# Nanobody edits against a Kineosporia NTF2 family protein

Target, a nuclear transport factor 2 (NTF2) family protein from Kineosporia, possibly a single domain of it: MMSSVLEDLVQASTVSPVAMREVLARYLADEIEVRHQPADPTDGVYPAKTLLEALAQREELFTTLMPDYAETSRVSGDGDEITVELNLTGTLPDGTAIDVRGTDVVLVREGRIVRLTGSFDAEQMRPLVQALQG

Starting nanobody, with residues numbered sequentially along the chain: DVQLVESGGGSVQAGGSLRLSCAASGRTSNIFALAWFRQAPGKEREFVVAISFLSFMTSYADSVKGRFTISVDNAKDTVYLQMNSLKPEDTAVYYCAADLDGTASVDELEYWGLGTQVTVSS

Structure prediction before any mutation:
């Protein structure tokens, strides 16, 4: 029996965000539903490659904007529904501290990830969004 | 109060291109997401594309994938819709809509422009 999605995510969470994305690449279904709480106008179904590229681009953008950017995670749940608690931190060019907490709920069916439901507090995200727009 | 202003509409032959712009006027703190919709005469308004600055995802309606591209300028104060390989069925009034609070689904967008006409002739 190969490792489960949960076991691999727990191990990757102690290593790096890249390790977490590598686990996603191994287990994502060919098409995956991406939802948000609260809902987002881009909620929908995506090819796995599209999601993986978006996550990598986000990390690159944040790291470029904030050289001290860090992303940590804590994984819990069971084999069918896994919770990834995220913490994004960094310092914006104007000195503003970013400390954003979020949650991804990972839904597993037949050993594959079929849905991700993400949640970030919009007010915690606002300074980061503003900096990316200006 | 926030107003969205579309521009760039016009008439073009089938196979042609147009570039629409959406700019926010008035007091804004930021745009969390922006979407384009369109409405042809006698039809319901339909989703065209959305981009989110929270999710970093872009979602296109199937009918426009590969032909339309949404983009944002470096100042992030204007969002564009590049429309290539236009077809007569793309004829519609195009509206931009925005999420300024970070809480809206595609069905709950509250800030809308007045629209810009796009006409594609055979």
């Amino acid at each position: 029996m190969m490792s489960s999605v949960l076991e691999d995510l727990v191990q990757a969470s102690t290593v790096s965000p890249v390790a977490m994305r590598e686990v996603l690449a191994r287990y994502l279904a060919d098409e995956i539903e991406v939802r948000h709480q609260p809902a987002d106008p881009t909620d929908g179904v995506y090819p796995a490659k599209t999601l993986l590229e978006a996550l990598a681009q986000r990390e690159e953008l944040f790291t470029t904007l904030m050289p001290d950017y860090a992303e940590t995670s804590r994984v819990s749940g069971d084999g069918d529904e896994i919770t990834v608690e995220l913490n994004l931190t960094g310092t914006l060019p104007d000195g503003t501290a970013i400390d954003v907490r979020g949650t991804d709920v990972v839904l597993v069916r037949e050993g594959r990830i079929v849905r991700l439901t993400g949640s970030f507090d919009a007010e915690q995200m606002r300074p980061l969004v503003q900096a990316l727009q200006g | 109060d926030v107003q969205l202003v579309e521009s760039g509409g016009g008439s073009v032959q089938a196979g042609g291109s147009l570039r629409l712009s959406c700019a926010a006027s008035g007091r804004t703190s930021n745009i969390f997401a922006l979407a384009w919709f369109r409405q042809a005469p006698g039809k319901e308004r339909e989703f065209v594309v959305a981009i989110s600055f929270l999710s970093f995802m872009t979602s296109y309606a199937d009918s426009v994938k590969g032909r339309f591209t949404i983009s944002v300028d470096n100042a992030k104060d204007t969002v564009y819709l590049q429309m290539n390989s236009l077809k007569p069925e793309d004829t519609a009034v195009y509206y931009c809509a925005a999420d300024l609070d970070g809480t809206a689904s595609v069905d709950e967008l509250e800030y809308w422009g007045l629209g810009t006409q796009v006409t594609v002739s055979s």

All structures and binding effects described here are computed predictions, not measurements.

## 1. S105L

The CDR3 edit S105L makes a much poorer predicted binder than the starting design. Serine only grazes the target loop at A39, D40 and P41. Leucine rests against A39, but the binder's S52 loses its hydrogen bond to target D40, and its F56 leaves target R58. The extra bulk may disturb the fit around the loop.

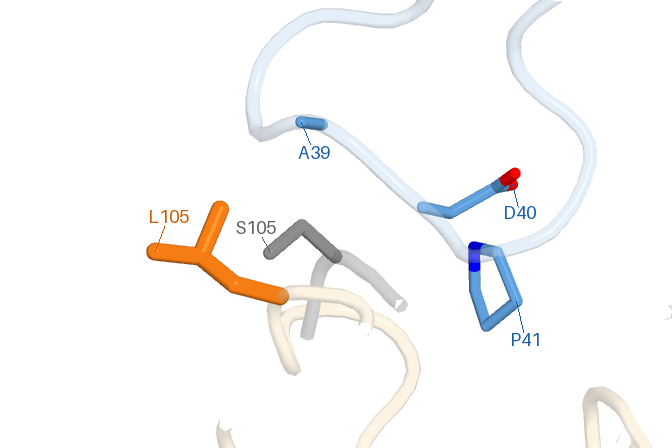
S105L beside target A39, D40 and P41, with the old side chain gray, the new one orange and target residues blue. These views use one predicted model apiece and draw its polar contacts as dashes; only those that persist from model to model count as bonds in the text.

## 2. A33K/F56D

With A33K/F56D, the modelled interaction gets much weaker, and the binder cannot be placed reliably. Originally, A33 in CDR1 sits against target P41, and F56 in CDR2 against target R58, L61, F62 and L132. Both edits put charge into largely nonpolar contacts, a plausible cost, though their effects cannot be separated.

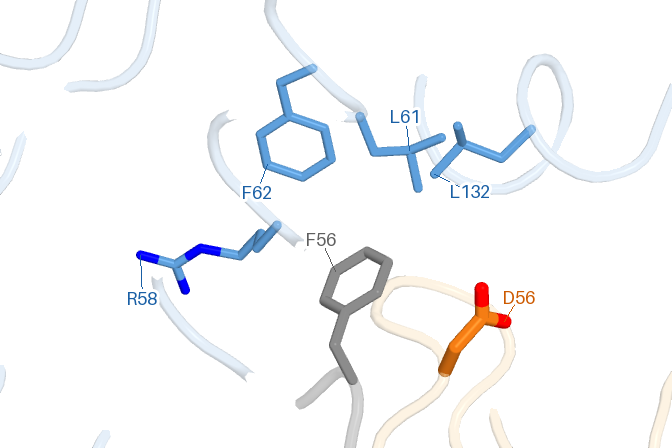
F56D laid onto the earlier design's pose, with target R58, L61, F62 and L132.

## 3. S52A

S52A, in CDR2, is a poorer predicted binder. Alanine keeps the contact with target T42 but lacks the hydroxyl that hydrogen-bonds to target D40. The binder's F32 and L54 gain hydrophobic contacts, while its N30 loses contact with target Q130. The net loss suggests that the serine's hydrogen bond matters.

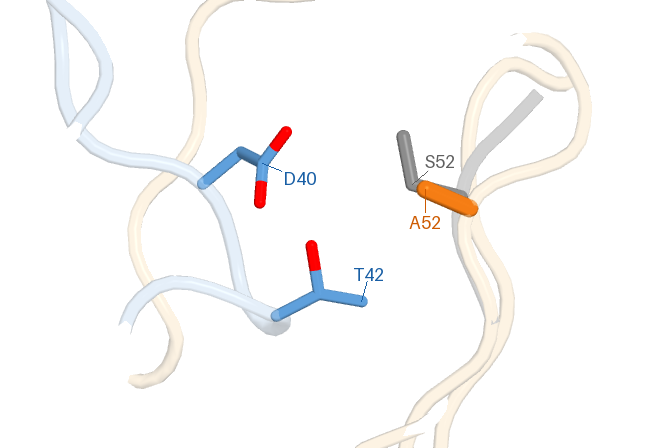
S52A with target D40 and T42.

## 4. T28I/L54A

T28I/L54A leaves the modelled interaction about the same. In CDR1, residue 28 goes from no stable contact to a backbone hydrogen bond with target Q133. In CDR2, shortening L54 loosens its contact with target M125, and the binder's N30 also loses its hold on target R126 and Q130. Gains and losses may cancel, and the starting design remains the best design so far.

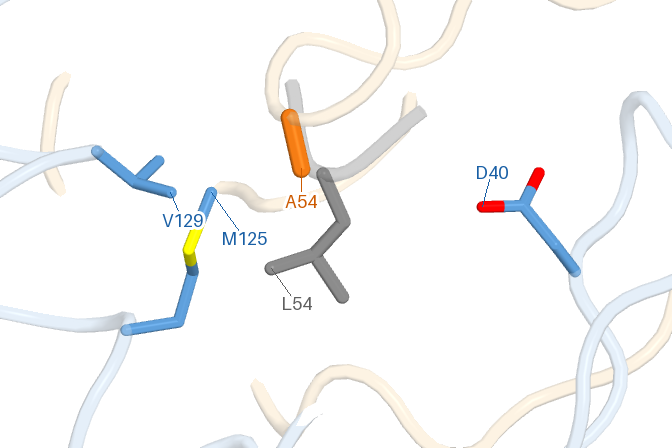
L54A with target D40, M125 and V129.

## 5. F53I/F56W/S59H

The CDR2 edits F53I/F56W/S59H give a poorer predicted binder. I53 meets target Q133 more closely than phenylalanine does, and H59 adds target G44 to the existing T42 contact. W56, however, keeps no lasting contact with the target's hydrophobic patch, perhaps because it is too large. The hydrogen bond from binder S52 to target D40 also disappears. No single edit can be assigned the loss.

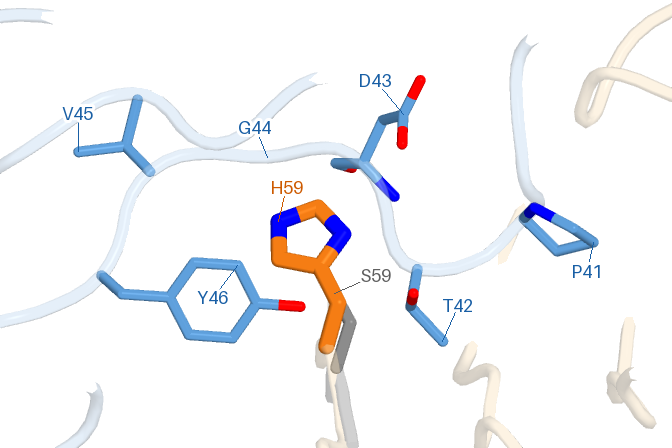
S59H with the target stretch from P41 to Y46.

## 6. N30D/F56L/T58I

Predicted binding is essentially unchanged with N30D/F56L/T58I, and the edits are not kept. In CDR1, N30 already hydrogen-bonds to target R126; aspartate forms a salt bridge with it and hydrogen-bonds to target Q130. L56 retains target R58 and L61 but gives up F62 and L132, while binder residue 58 stays peripheral. Reduced hydrophobic contact may offset the new charge pair.

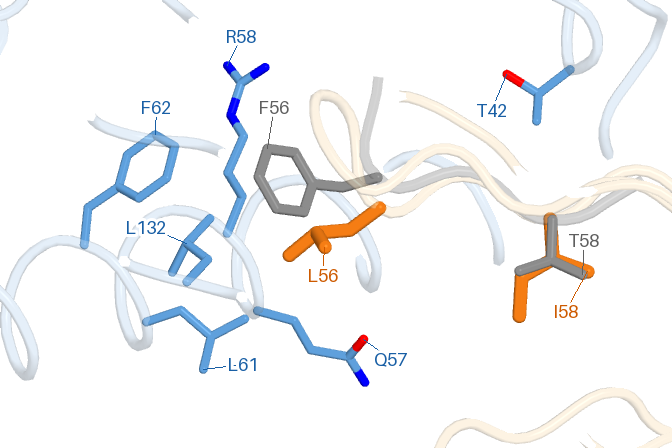
F56L/T58I with target T42, R58, L61, F62 and L132.

## 7. S52Y/S55H

The modelled interaction gets far weaker with S52Y/S55H, and no dependable binding arrangement emerges. The original CDR2 serines fit closely against the target, S52 hydrogen-bonding to D40 and S55 to T42. Rings probably crowd a space suited to small hydroxyl side chains, although either edit could be responsible.

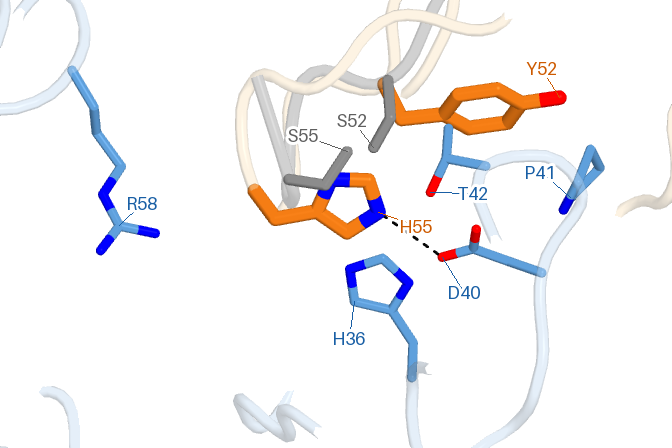
S52Y/S55H with target H36, D40, P41, T42 and R58.

## 8. F32L/L54V/D107E

F32L/L54V/D107E is a much poorer predicted binder. F32, in CDR1, lies across A122, R126 and V129 on a target helix, whereas leucine only brushes A122. V54 keeps target M125 and adds F120, and CDR3 residue 107 has no stable contact in either form. Losing the aromatic ring is the likeliest cause, but this candidate does not isolate it.

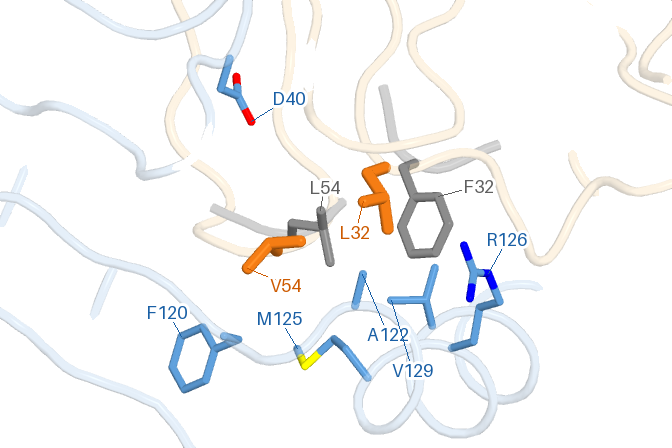
F32L/L54V with target F120, A122, M125, R126 and V129.

## 9. N30D

N30D alone is a better predicted binder and becomes the best design so far. Asparagine offers target R126 a neutral hydrogen bond; aspartate supplies a complementary charge, forming a salt bridge along with a backbone hydrogen bond. It also hydrogen-bonds to target Q130. The gain comes despite binder R27 now lying near the like-charged R126, and it suggests that F56L/T58I masked a benefit in candidate 6.

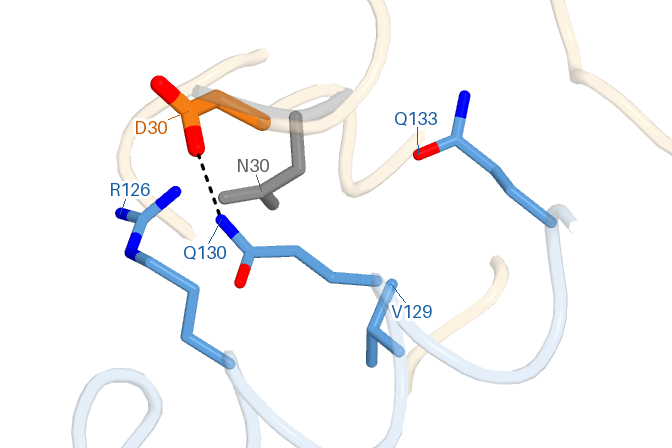
N30D with target R126, V129, Q130 and Q133.

## 10. S52Q

S52Q makes the modelled interaction much weaker than in the N30D design. Glutamine preserves both the hydrogen bond to target D40 and the contact with T42. Elsewhere, binder S55 loses its hydrogen bond to T42, F56 leaves target R58, and D30 loses its backbone bond to target R126. Together with S52A, this suggests that the position needs a side chain that is both short and able to hydrogen-bond.

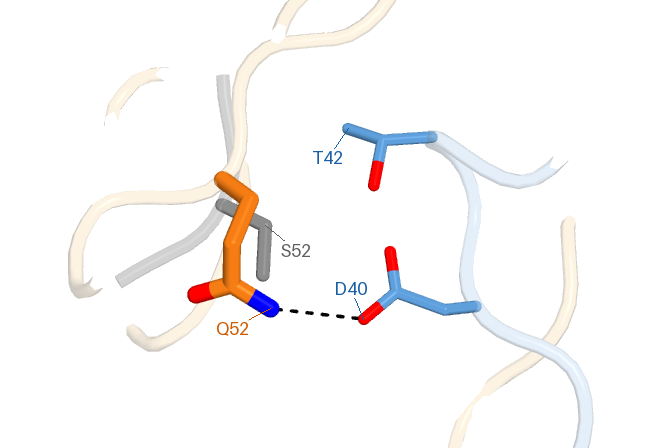
S52Q with target D40 and T42.

## 11. L54K/V106A

With L54K/V106A, the modelled interaction gets stronger, and both edits join N30D in the best design so far. Where leucine rests on target M125, K54 reaches the target loop, forming a salt bridge with D40 and hydrogen bonds to the backbone of P38 and A39. In CDR3, A106 keeps the contact that valine makes with target P41. The lysine's polar contacts offer a plausible explanation, though neither edit is tested alone.

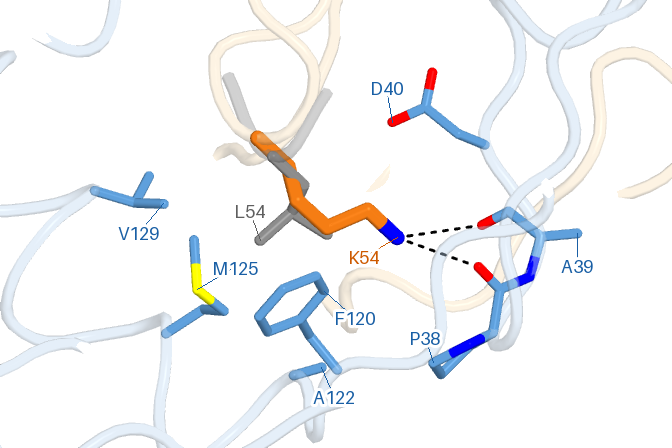
L54K with target P38, A39, D40 and M125.

## 12. S105G

S105G is neither a better nor a poorer predicted binder, and it is not carried forward. Like serine, glycine only skims target A39, D40 and P41. The serine side chain appears dispensable, so this position seems to tolerate shrinking better than the enlargement in candidate 1.

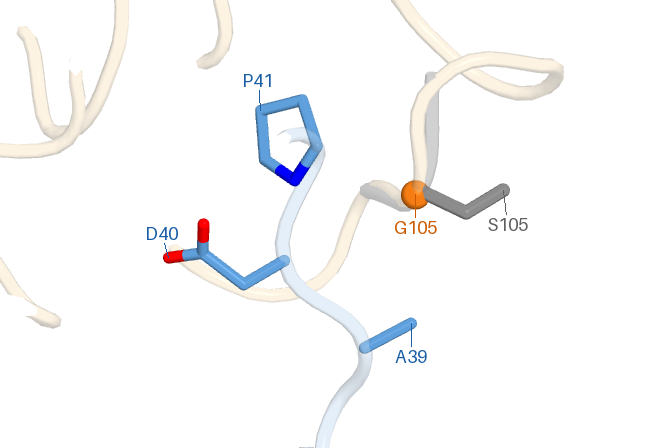
S105G with target A39, D40 and P41.

## 13. F32Q/G102L/A104I

F32Q/G102L/A104I yields a much poorer predicted binder, which sits differently on the target. Q32 loses the ring's contacts with target R126 and V129. In CDR3, the larger L102 and I104 make only glancing contact with target P38 and A39, respectively. Binder D30 loses its hydrogen bond to target Q130, and K54 its bond to the A39 backbone. Ring removal and crowding near the loop could both contribute.

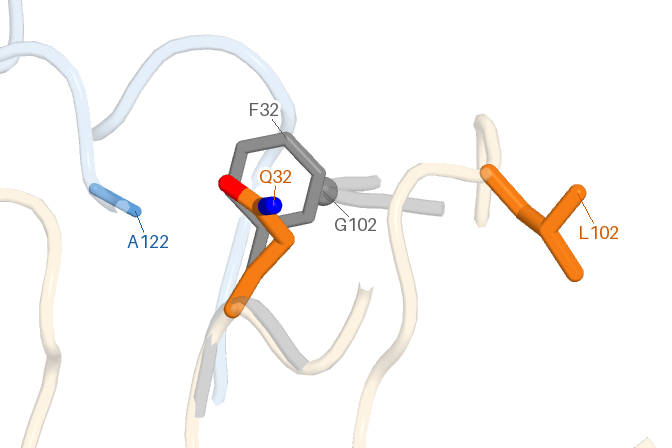
F32Q/G102L with target A122, the old binder laid onto the new pose.

## 14. D101E

The modelled interaction holds about level with the CDR3 edit D101E, which is not retained. Aspartate sits at the fringe of target A122 and R126. The longer glutamate forms a salt bridge with R126 but also approaches the negatively charged target E123. Repulsion may cancel the attraction, and R126 already has a partner in binder D30.

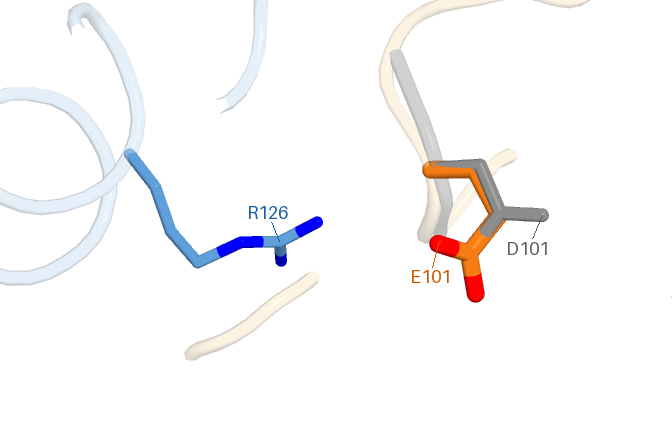
D101E with target R126.

## 15. L34Y/F56L/S105G

L34Y/F56L/S105G is a better predicted binder, and all three edits enter the best design so far. CDR1 residue 34 has no stable target contact before or after, and G105 remains at the edge of the loop. L56 gives up target L132 but holds R58, L61 and, unlike in candidate 6, F62. Binder S29 gains a backbone hydrogen bond to target Q133, and F53 gains contact with target V129.

S105G alone is neutral, which points toward L34Y, F56L or the combination. The edited residues' own contacts do not explain the gain.

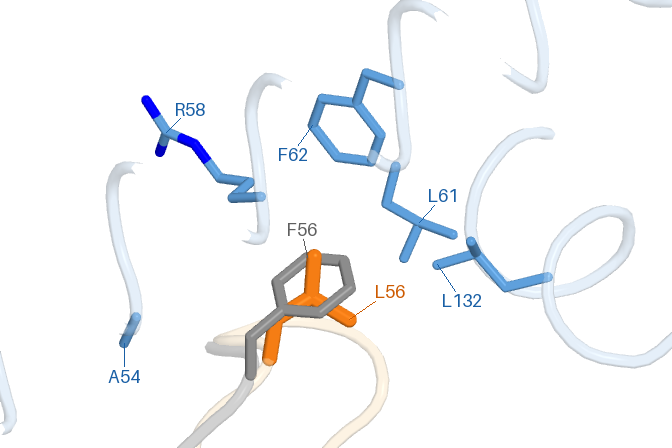
F56L with target A54, R58, L61, F62 and L132.

## 16. T28A/F32L/G105R

T28A/F32L/G105R makes the modelled interaction far weaker. A28 loses a marginal contact with target Q133, and L32 keeps target R126 and V129 but drops A122. R105 presses against target A39, as leucine does in candidate 1. The salt bridge between binder D30 and target R126 also disappears. Both ring loss at 32 and bulk at 105 echo earlier setbacks, so either or both may be responsible.

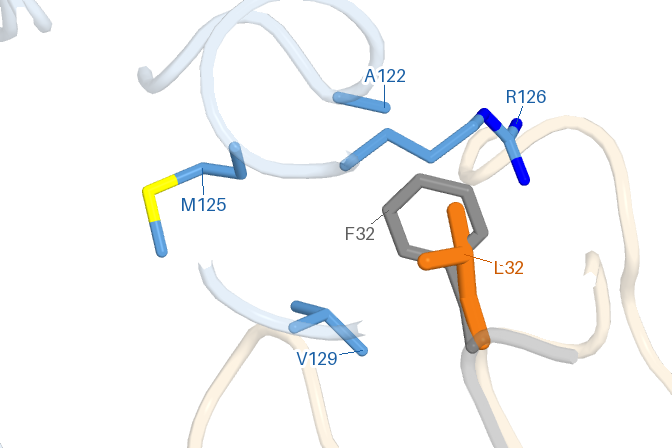
F32L with target A122, M125, R126 and V129.

## The final design and what the target favors

Candidate 15 is the best overall, carrying N30D/L34Y/L54K/F56L/S105G/V106A. It is a far better predicted binder than the starting design, and its interface is modelled with confidence.

Final nanobody: DVQLVESGGGSVQAGGSLRLSCAASGRTSDIFAYAWFRQAPGKEREFVVAISFKSLMTSYADSVKGRFTISVDNAKDTVYLQMNSLKPEDTAVYYCAADLDGTAGADELEYWGLGTQVTVSS

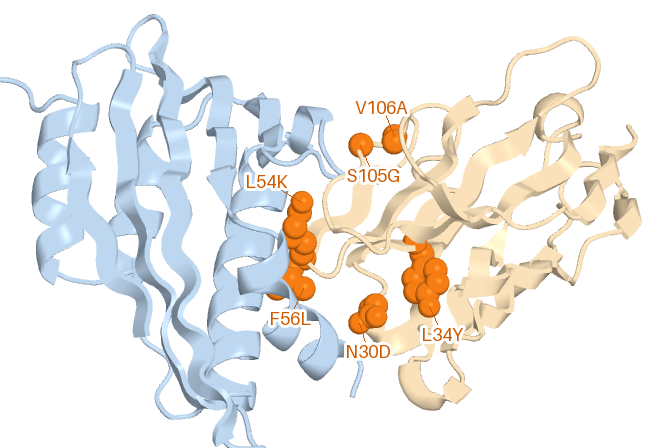
The final complex, with the target pale blue, the binder pale orange and side chains that differ from the start as orange spheres.

Along the target helix from A122 to Q133, the predictions favor aspartate at binder position 30, paired with R126. This is the only gain isolated to one edit. They also favor keeping F32 across target A122, R126 and V129: every candidate that replaces it fares much worse, although each carries other edits. Another acid reaching R126 from binder position 101 adds no clear benefit.

At the target loop from P38 to T42, the predictions favor short hydrogen-bonding side chains, with serine at binder position 52 and, less conclusively, at 55. Lysine suits binder position 54, where the final model keeps its backbone hydrogen bonds to target P38 and A39 and its contact with D40, though not the salt bridge. Binder alanines 33 and 106 sit against target P41, and position 105 does best as serine or glycine.

The target patch around R58, L61 and F62 accepts leucine or phenylalanine at binder position 56, with binder M57 covering nearby target Y46, L51 and A54. Candidates with tryptophan or aspartate at 56 fare worse, though other edits accompany both. Overall, the predictions argue against adding bulk beside the target loop, placing charge in the nonpolar contacts, or removing the aromatic ring at binder position 32.